# Editing a helical minibinder against phosphatidylethanolamine-binding protein

This site on phosphatidylethanolamine-binding protein poses a mixed chemical problem. Built mostly from loops, it places nonpolar prolines and tryptophans among charged side chains and exposed backbone. A binder has to cover the oily surfaces while leaving the polar groups a partner or access to water.

Target sequence: MPLTLSSPAFHHNEEIPQKYTCEGTEVSPPLDVSNPPEGTKSFALIVDDPDAPDPKAPKMTWIHWVFYNLPVNVSTIPEKSAAAPAGSLPGLNSWKKIGYGGPCPPIGQHRYFHKLYALDILLPDLKNPGKEKLLDAMKGHILEEATLIGLYQKRKH

Starting binder, 69 residues: QEERYWTYLMMIWRLMYKMKKNGVSNKERRRLARKALKKFVKEDGTSLSREEVEEIMEALFDMFDEYFN

This is the structural model for those sequences.
């Protein structure tokens, strides 16, 4: 059984409810982790959007959430997790803040990639790493990864 | 360099969107957005120039007119 990341709030390749976006309360969505491989010591999560500012003319990837060292015994990440779920350490999003920033696409429908990494180590405190620093630290330690894609397009008005 | 431009644009877009949603006037949104841009420190340790700030502001209006007028 492969490592799987899912959400009770939205299905893979379906719309993220407004609640979790800049048009709602902008709290983090609930996530569930299933089937971690043997040898998993921790999880890391990176949520990013490659379609910014416009999927018809993308210019950059925008980072929405970074955390790492989530304990291996965690199968449920509740909604409204602070900067990071309990037991884990936060990293920086593209707004240069720790924690979750919700979808807020200026143009069109964007894809929000929730990428979960099962690691064979606990990382040292990287002191609020961005995506690239976290990926560098994980190099050679990723046992498996899983992806959950949510979609969002801002409501007109 | 282009990616840094888009980074600043995306940061200010969200700020201006939230301000408009909360009823902040166009004039005040522009003032606060410029103020926020002037506080950004680039990766090389320098601040945005006055010219760079105005370029980003102009791009926001050209690109996202419905949110700023």
């Amino acid at each position: 059984m492969p490592l799987t990341l899912s959400s009770p709030a939205f299905h893979h390749n379906e719309e993220i409810p407004q609640k979790y976006t800049c048009e709602g309360t902008e709290v983090s969505p609930p996530l569930d982790v299933s089937n971690p491989p043997e040898g998993t010591k921790s999880f890391a999560l990176i949520v990013d959007d490659p379609d910014a500012p416009d999927p018809k003319a993308p210019k950059m990837t925008w980072i929405h959430w970074v955390f790492y060292n989530l304990p291996v015994n965690v199968s449920t990440i509740p909604e409204k997790s602070a900067a990071a779920p309990a037991g884990s350490l936060p990293g920086l999003n593209s707004w240069k803040k720790i924690g979750y920033g919700g979808p807020c696409p200026p143009i069109g429908q964007h894809r929000y990639f929730h990428k979960l990494y099962a690691l064979d180590i606990l990382l040292p405190d990287l002191k609020n790493p961005g995506k690239e620093k976290l990926l560098d630290a994980m190099k050679g330690h990723i046992l498996e990864e899983a992806t959950l894609i949510g979609l969002y397009q801002k409501r007109k008005h | 360099q282009e990616e840094r431009y888009w980074t600043y644009l995306m940061m200010i877009w969200r700020l201006m969107y939230k301000m408009k949603k909360n009823g902040v006037s166009n004039k005040e949104r522009r003032r606060l957005a410029r103020k926020a841009l002037k506080k950004f420190v680039k990766e090389d340790g320098t601040s945005l120039s006055r010219e760079e700030v105005e370029e980003i502001m102009e791009a926001l209006f050209d690109m996202f007119d419905e949110y700023f007028n």

All structures and outcomes here are computed predictions about the interface, not measurements.

The binder's first helix runs from target P53 and K59, past W62 and W95, to the loop spanning C22 to E26. Its third helix rests against target P106 and I107. Each mutant is compared with the parent sequence, the best design so far, and only an improvement is carried forward.

## Y17T

Once Y17T is made, the predicted interaction with the target is strengthened. In helix 1, the tyrosine lies against target C22, C104 and K154. Threonine keeps the cysteine contacts and gives up the lysine, so a compact side chain may fit more comfortably here than an aromatic ring. This mutant becomes the parent sequence.

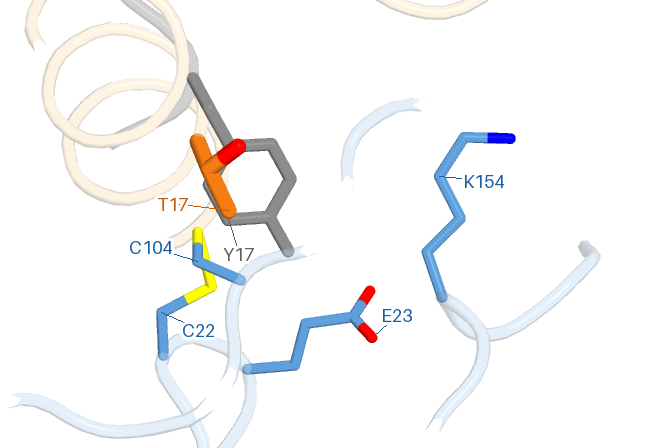
Y17T beside target C22, E23, C104 and K154, with the old side chain gray, the new one orange and target residues blue. Each close-up shows one of several predicted models, with close polar atoms joined by dashes; a bond that most other predictions lack is treated as absent in the text.

## T7I, R14H and K21R

If the binder undergoes T7I, R14H and K21R, its complex is expected to form about as readily. I7 adds target M60 to its W62 contact, and R21 hydrogen-bonds to the backbone of target E23 and G24. H14 trades a salt bridge with target E26 for hydrogen bonds to E26 and W95. Gains and losses along helix 1 may cancel.

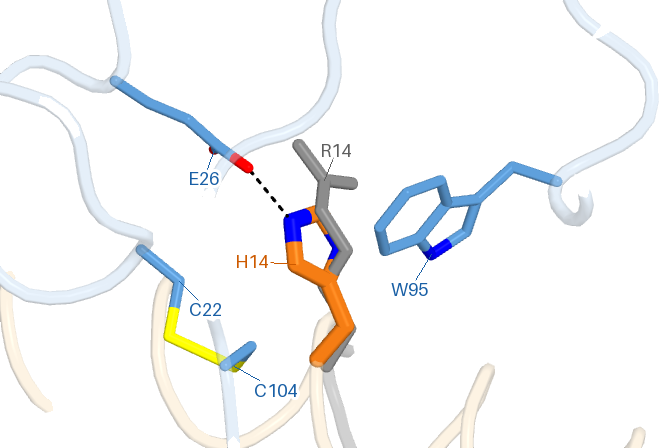
R14H beside target C22, E26, W95 and C104.

## W6Y

With W6Y in place, modelled binding is about the same as for the parent sequence. Either ring, early in helix 1, rests on target P53 and K59, suggesting that tryptophan's extra surface is unnecessary.

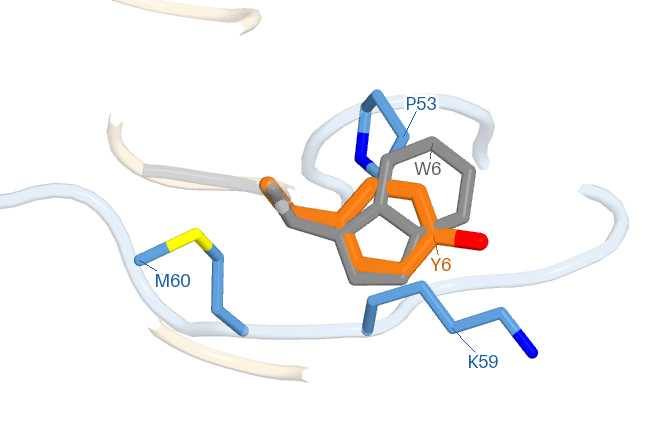
W6Y beside target P53, K59 and M60.

## W6V, T17M and E66S

For W6V, T17M and E66S together, predicted binding shows no clear shift. V6 still covers target P53 and K59 and adds M60. The longer M17 reaches target E23 and K154, but binder W13 loses its hydrogen bond to the target C104 backbone. S66, in helix 3, gives up only a glancing contact.

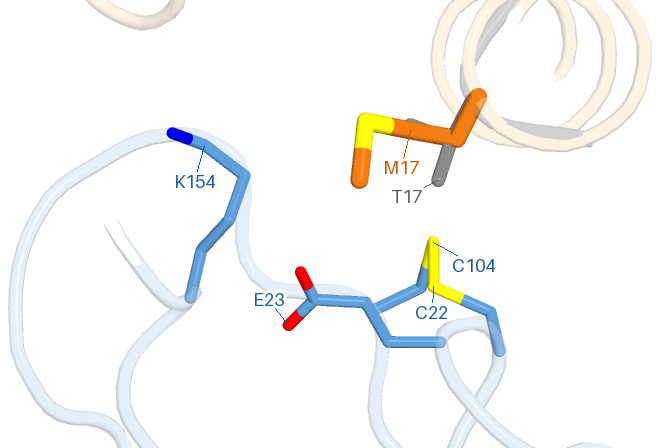
T17M beside target C22, E23, C104 and K154.

## E3M, K21R and E66P

Once E3M, K21R and E66P are made, the computed interaction is preserved. Binder E3 and E66 only graze the target, and their replacements make no lasting contact. R21 moves a backbone hydrogen bond from target G24 to E23, plausibly an even exchange.

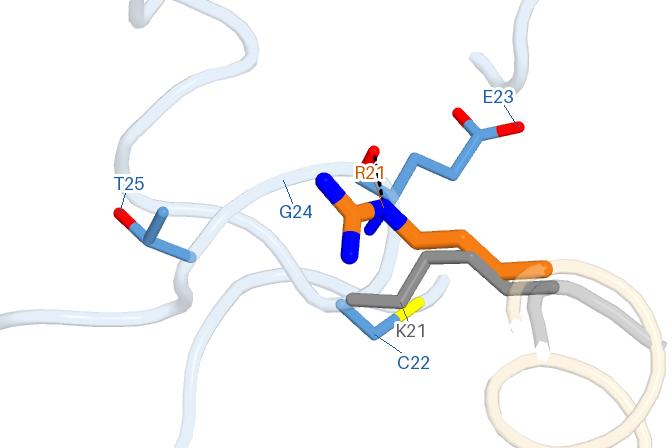
K21R beside target C22, E23, G24 and T25.

## K18R

If the binder undergoes K18R, the complex is predicted to form as readily as before. Arginine keeps this helix 1 position's positive charge and its salt bridge to target E26. Added hydrogen bonds to the backbone of target C22 and G24 bring no evident benefit, perhaps because they only replace bonds to water.

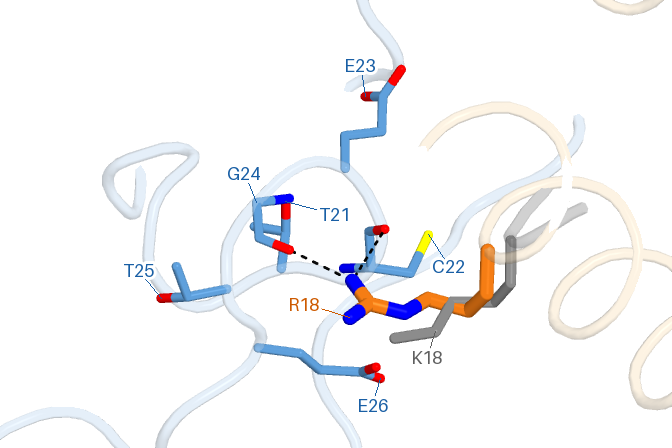
K18R beside target residues T21 through E26.

## W6R, M10W and R14L

With W6R, M10W and R14L in place, predicted binding is far weaker than for the parent sequence. The mutant cannot be placed reliably, so any explanation rests on the old contacts. Binder M10 nestles among target A52, P53, W62 and P106, where a rigid tryptophan may not fit. L14 cannot form the salt bridge to target E26, and R6 brings positive charge near target K59. Any of these could contribute.

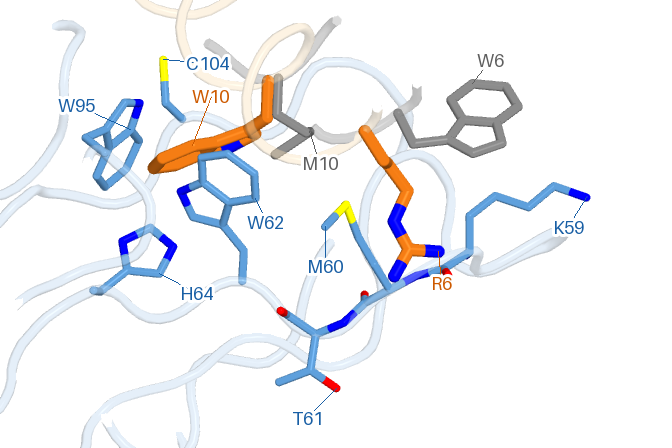
M10W and W6R laid onto the parent's pose, near target K59, M60, W62 and W95.

## Y67W

For Y67W, expected binding moves neither up nor down. Both aromatic side chains lean from helix 3 against target K154, and the larger ring finds no new partner.

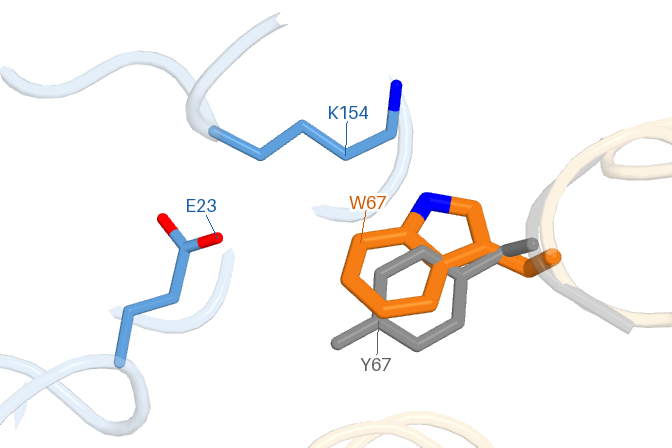
Y67W beside target E23 and K154.

## M11V

Once M11V is made, the modelled interaction stays level with that of the parent sequence. Methionine spans target W62 and W95 from helix 1, whereas the shorter valine reaches only W62. A new salt bridge between binder E66 and target K154 may offset that loss.

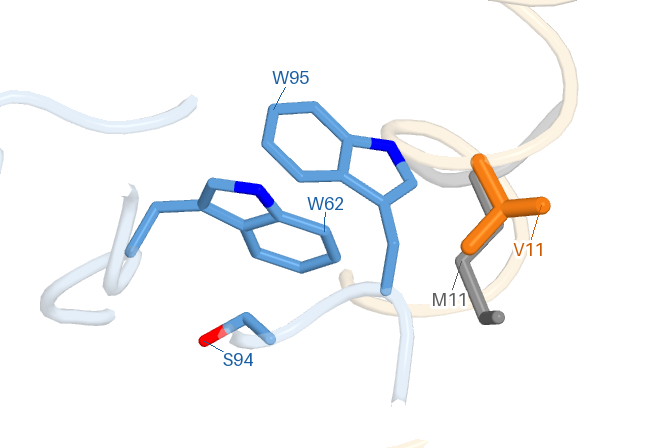
M11V beside target W62, S94 and W95.

## E2N, W13L and T17Q

If the binder undergoes E2N, W13L and T17Q, its complex is expected to form less readily. N2 loses a salt bridge to target K59. L13 still meets target P106, but its side chain cannot hydrogen-bond to the C104 backbone, and Q17 only brushes the target's cysteines. Binder K18 also loses its bridge to target E26. Helix 1 appears to loosen along its length, though no single edit can be blamed.

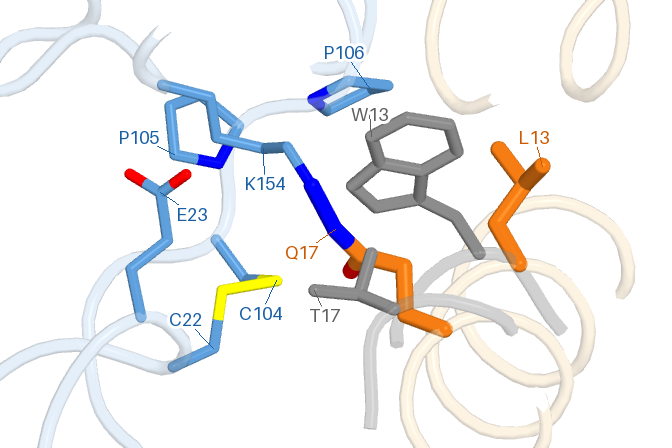
W13L and T17Q beside target C22, C104, P106 and K154.

## M11V, K18H and E66M

With M11V, K18H and E66M in place, computed binding is far weaker, and no trustworthy bound arrangement emerges. M11V is tolerated alone, and binder position 66 accepts other replacements. Suspicion therefore falls on K18H, since a shorter, mostly neutral histidine is a poor salt-bridge partner for target E26. The combination could also be responsible.

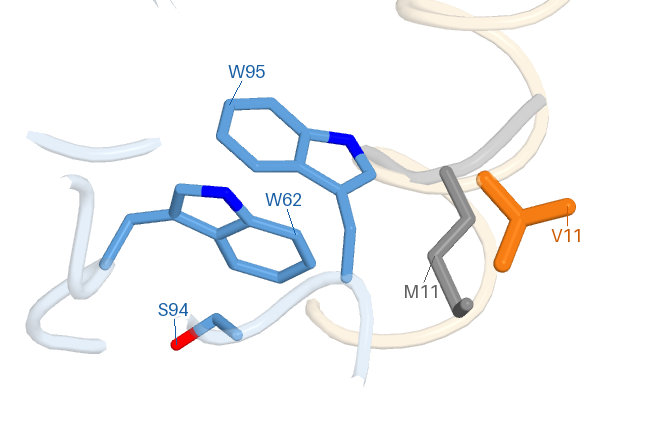
M11V laid onto the parent's pose, near target W62, S94 and W95.

## M10V, K18A and F64R

For M10V, K18A and F64R, predicted binding moves sharply downward, leaving the binder's placement uncertain. V10 may underfill the space between target P53, W62 and P106, while A18 has no charge to offer target E26. In helix 3, R64 replaces a ring lying on target P106 and I107 with a charge that is costly to bury. These effects cannot be separated.

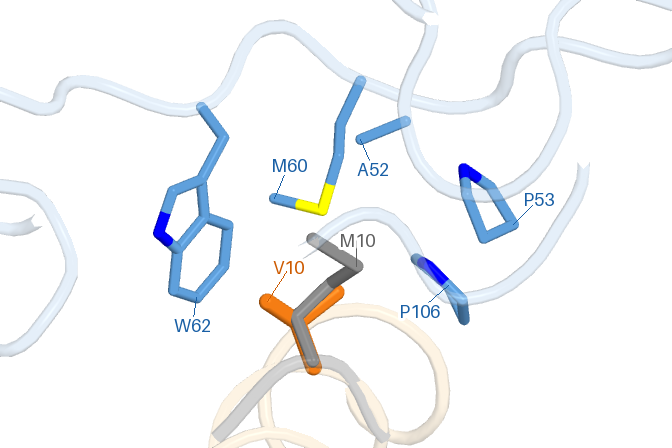
M10V laid onto the parent's pose, near target A52, P53, W62 and P106.

## E2D, W6D and K18H

Once E2D, W6D and K18H are made, the predicted interaction is severely undermined, with no dependable structure to inspect. D2 shortens the side chain that pairs with target K59, and D6 offers little nonpolar surface to target P53. Binder position 18 again lacks a firm positive charge, which supports a role for its salt bridge without proving it.

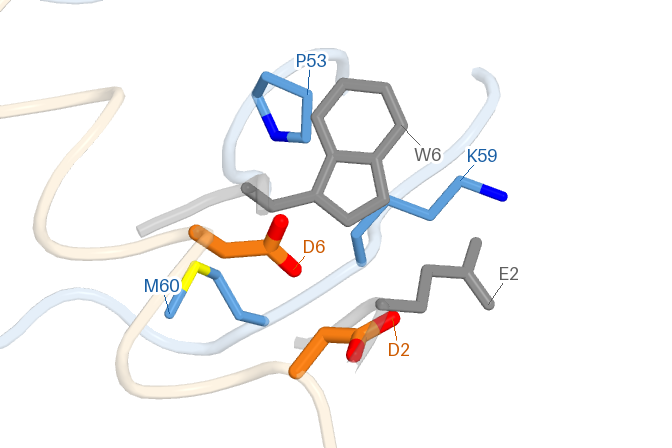
W6D and E2D laid onto the parent's pose, near target P53, K59 and M60.

## W6Y, W13N and K21M

If the binder undergoes W6Y, W13N and K21M, its complex is expected to form more readily. N13 keeps the hydrogen bond to the target C104 backbone and the contact with P106, and now hydrogen-bonds to target K154. A small amide may suit this polar spot. M21 stays against target E23 but loses the bond to G24, while binder Y67 gains a hydrogen bond to target E23.

Because W6Y alone is neutral, the gain probably involves the other edits. All three enter the parent sequence.

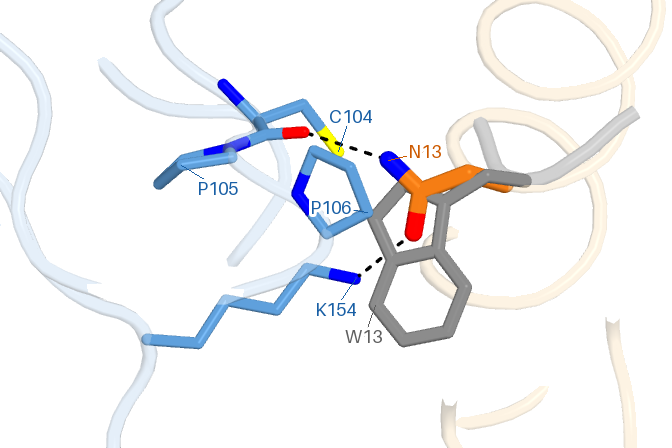
W13N beside target C104, P105, P106 and K154.

## M11I, Y67V and F68Y

With M11I, Y67V and F68Y in place, modelled binding is stronger than for the parent sequence. I11 retains target W62 and W95. In helix 3, V67 gives up target E23 and R155, keeps K154 and meets the nonpolar I107, while binder F64 leaves target P106. Y68 settles against target K154 and, with a hydroxyl that phenylalanine lacks, takes over the hydrogen bond to E23.

This division of nonpolar and polar roles may explain the gain, although no edit is tested alone. All three are carried forward.

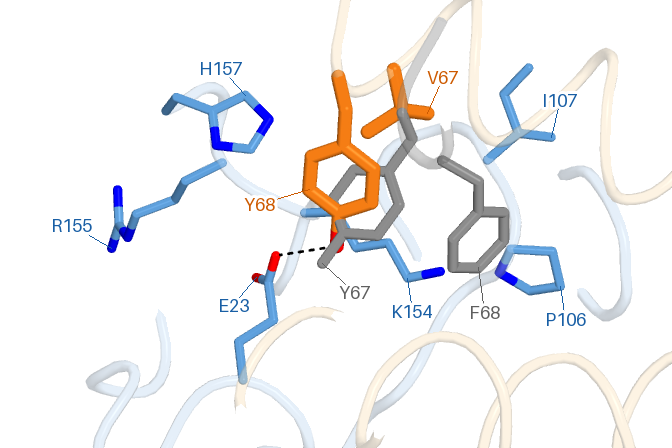
Y67V and F68Y beside target E23, P106, I107 and K154.

## R14H, L32I and L60V

For R14H, L32I and L60V, predicted binding holds steady. H14 replaces the salt bridge to target E26 with a hydrogen bond and remains against W95 and C104. Binder positions 32, in helix 2, and 60, in helix 3, have no consistent target partner before or after.

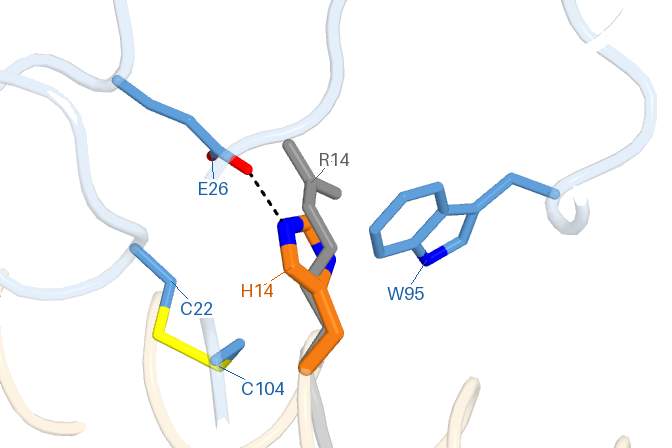
R14H with target C22, E26, W95 and C104.

## R14H, E55D and E66A

Once R14H, E55D and E66A are made, the computed interaction is preserved. H14 again hydrogen-bonds to target E26, suggesting that a full charge is dispensable at this position. Binder residue 55 does not engage the target in either form, and A66 loosens a contact with target I107 at no evident cost.

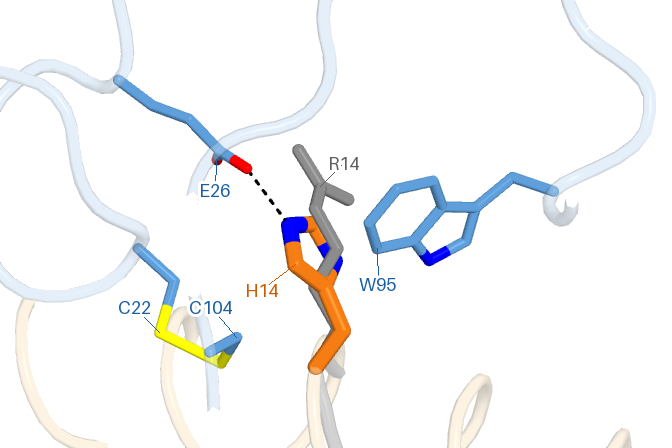
R14H near target C22, E26, W95 and C104.

## The combined edits: W6Y, M11I, W13N, Y17T, K21M, Y67V and F68Y

The best design carries these seven edits, and its predicted binding is far better than that of the starting binder, with a confidently modelled interface.

Final sequence: QEERYYTYLMIINRLMTKMKMNGVSNKERRRLARKALKKFVKEDGTSLSREEVEEIMEALFDMFDEVYN

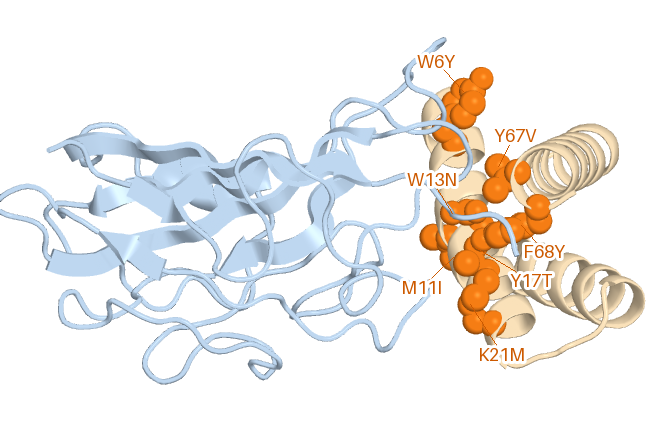
The whole final complex, with the target pale blue, the binder pale orange and side chains that differ from the start as orange spheres.

## What this target wants from a binder

The predictions favor a nonpolar center on helix 1, with flexible M10 among target A52, P53, W62 and P106, and an aliphatic residue 11 beside the target's tryptophans. Binder position 6 accepts an aromatic ring or valine against target P53.

Around that center, they favor lysine or arginine at binder position 18 and arginine or histidine at 14, both facing target E26. They also favor a hydrogen-bond donor such as asparagine at 13 and a compact threonine at 17, near target C104 and K154. On helix 3, the preferred design sets nonpolar M63 and V67 against target I107 and offers the Y68 hydroxyl to target E23.

The changes to avoid are removing the positive charge at binder position 18, markedly resizing residue 10, and placing charges at 6 or 64. Each appears only alongside other edits, so these cautions are inferences from the mutants with the largest predicted losses.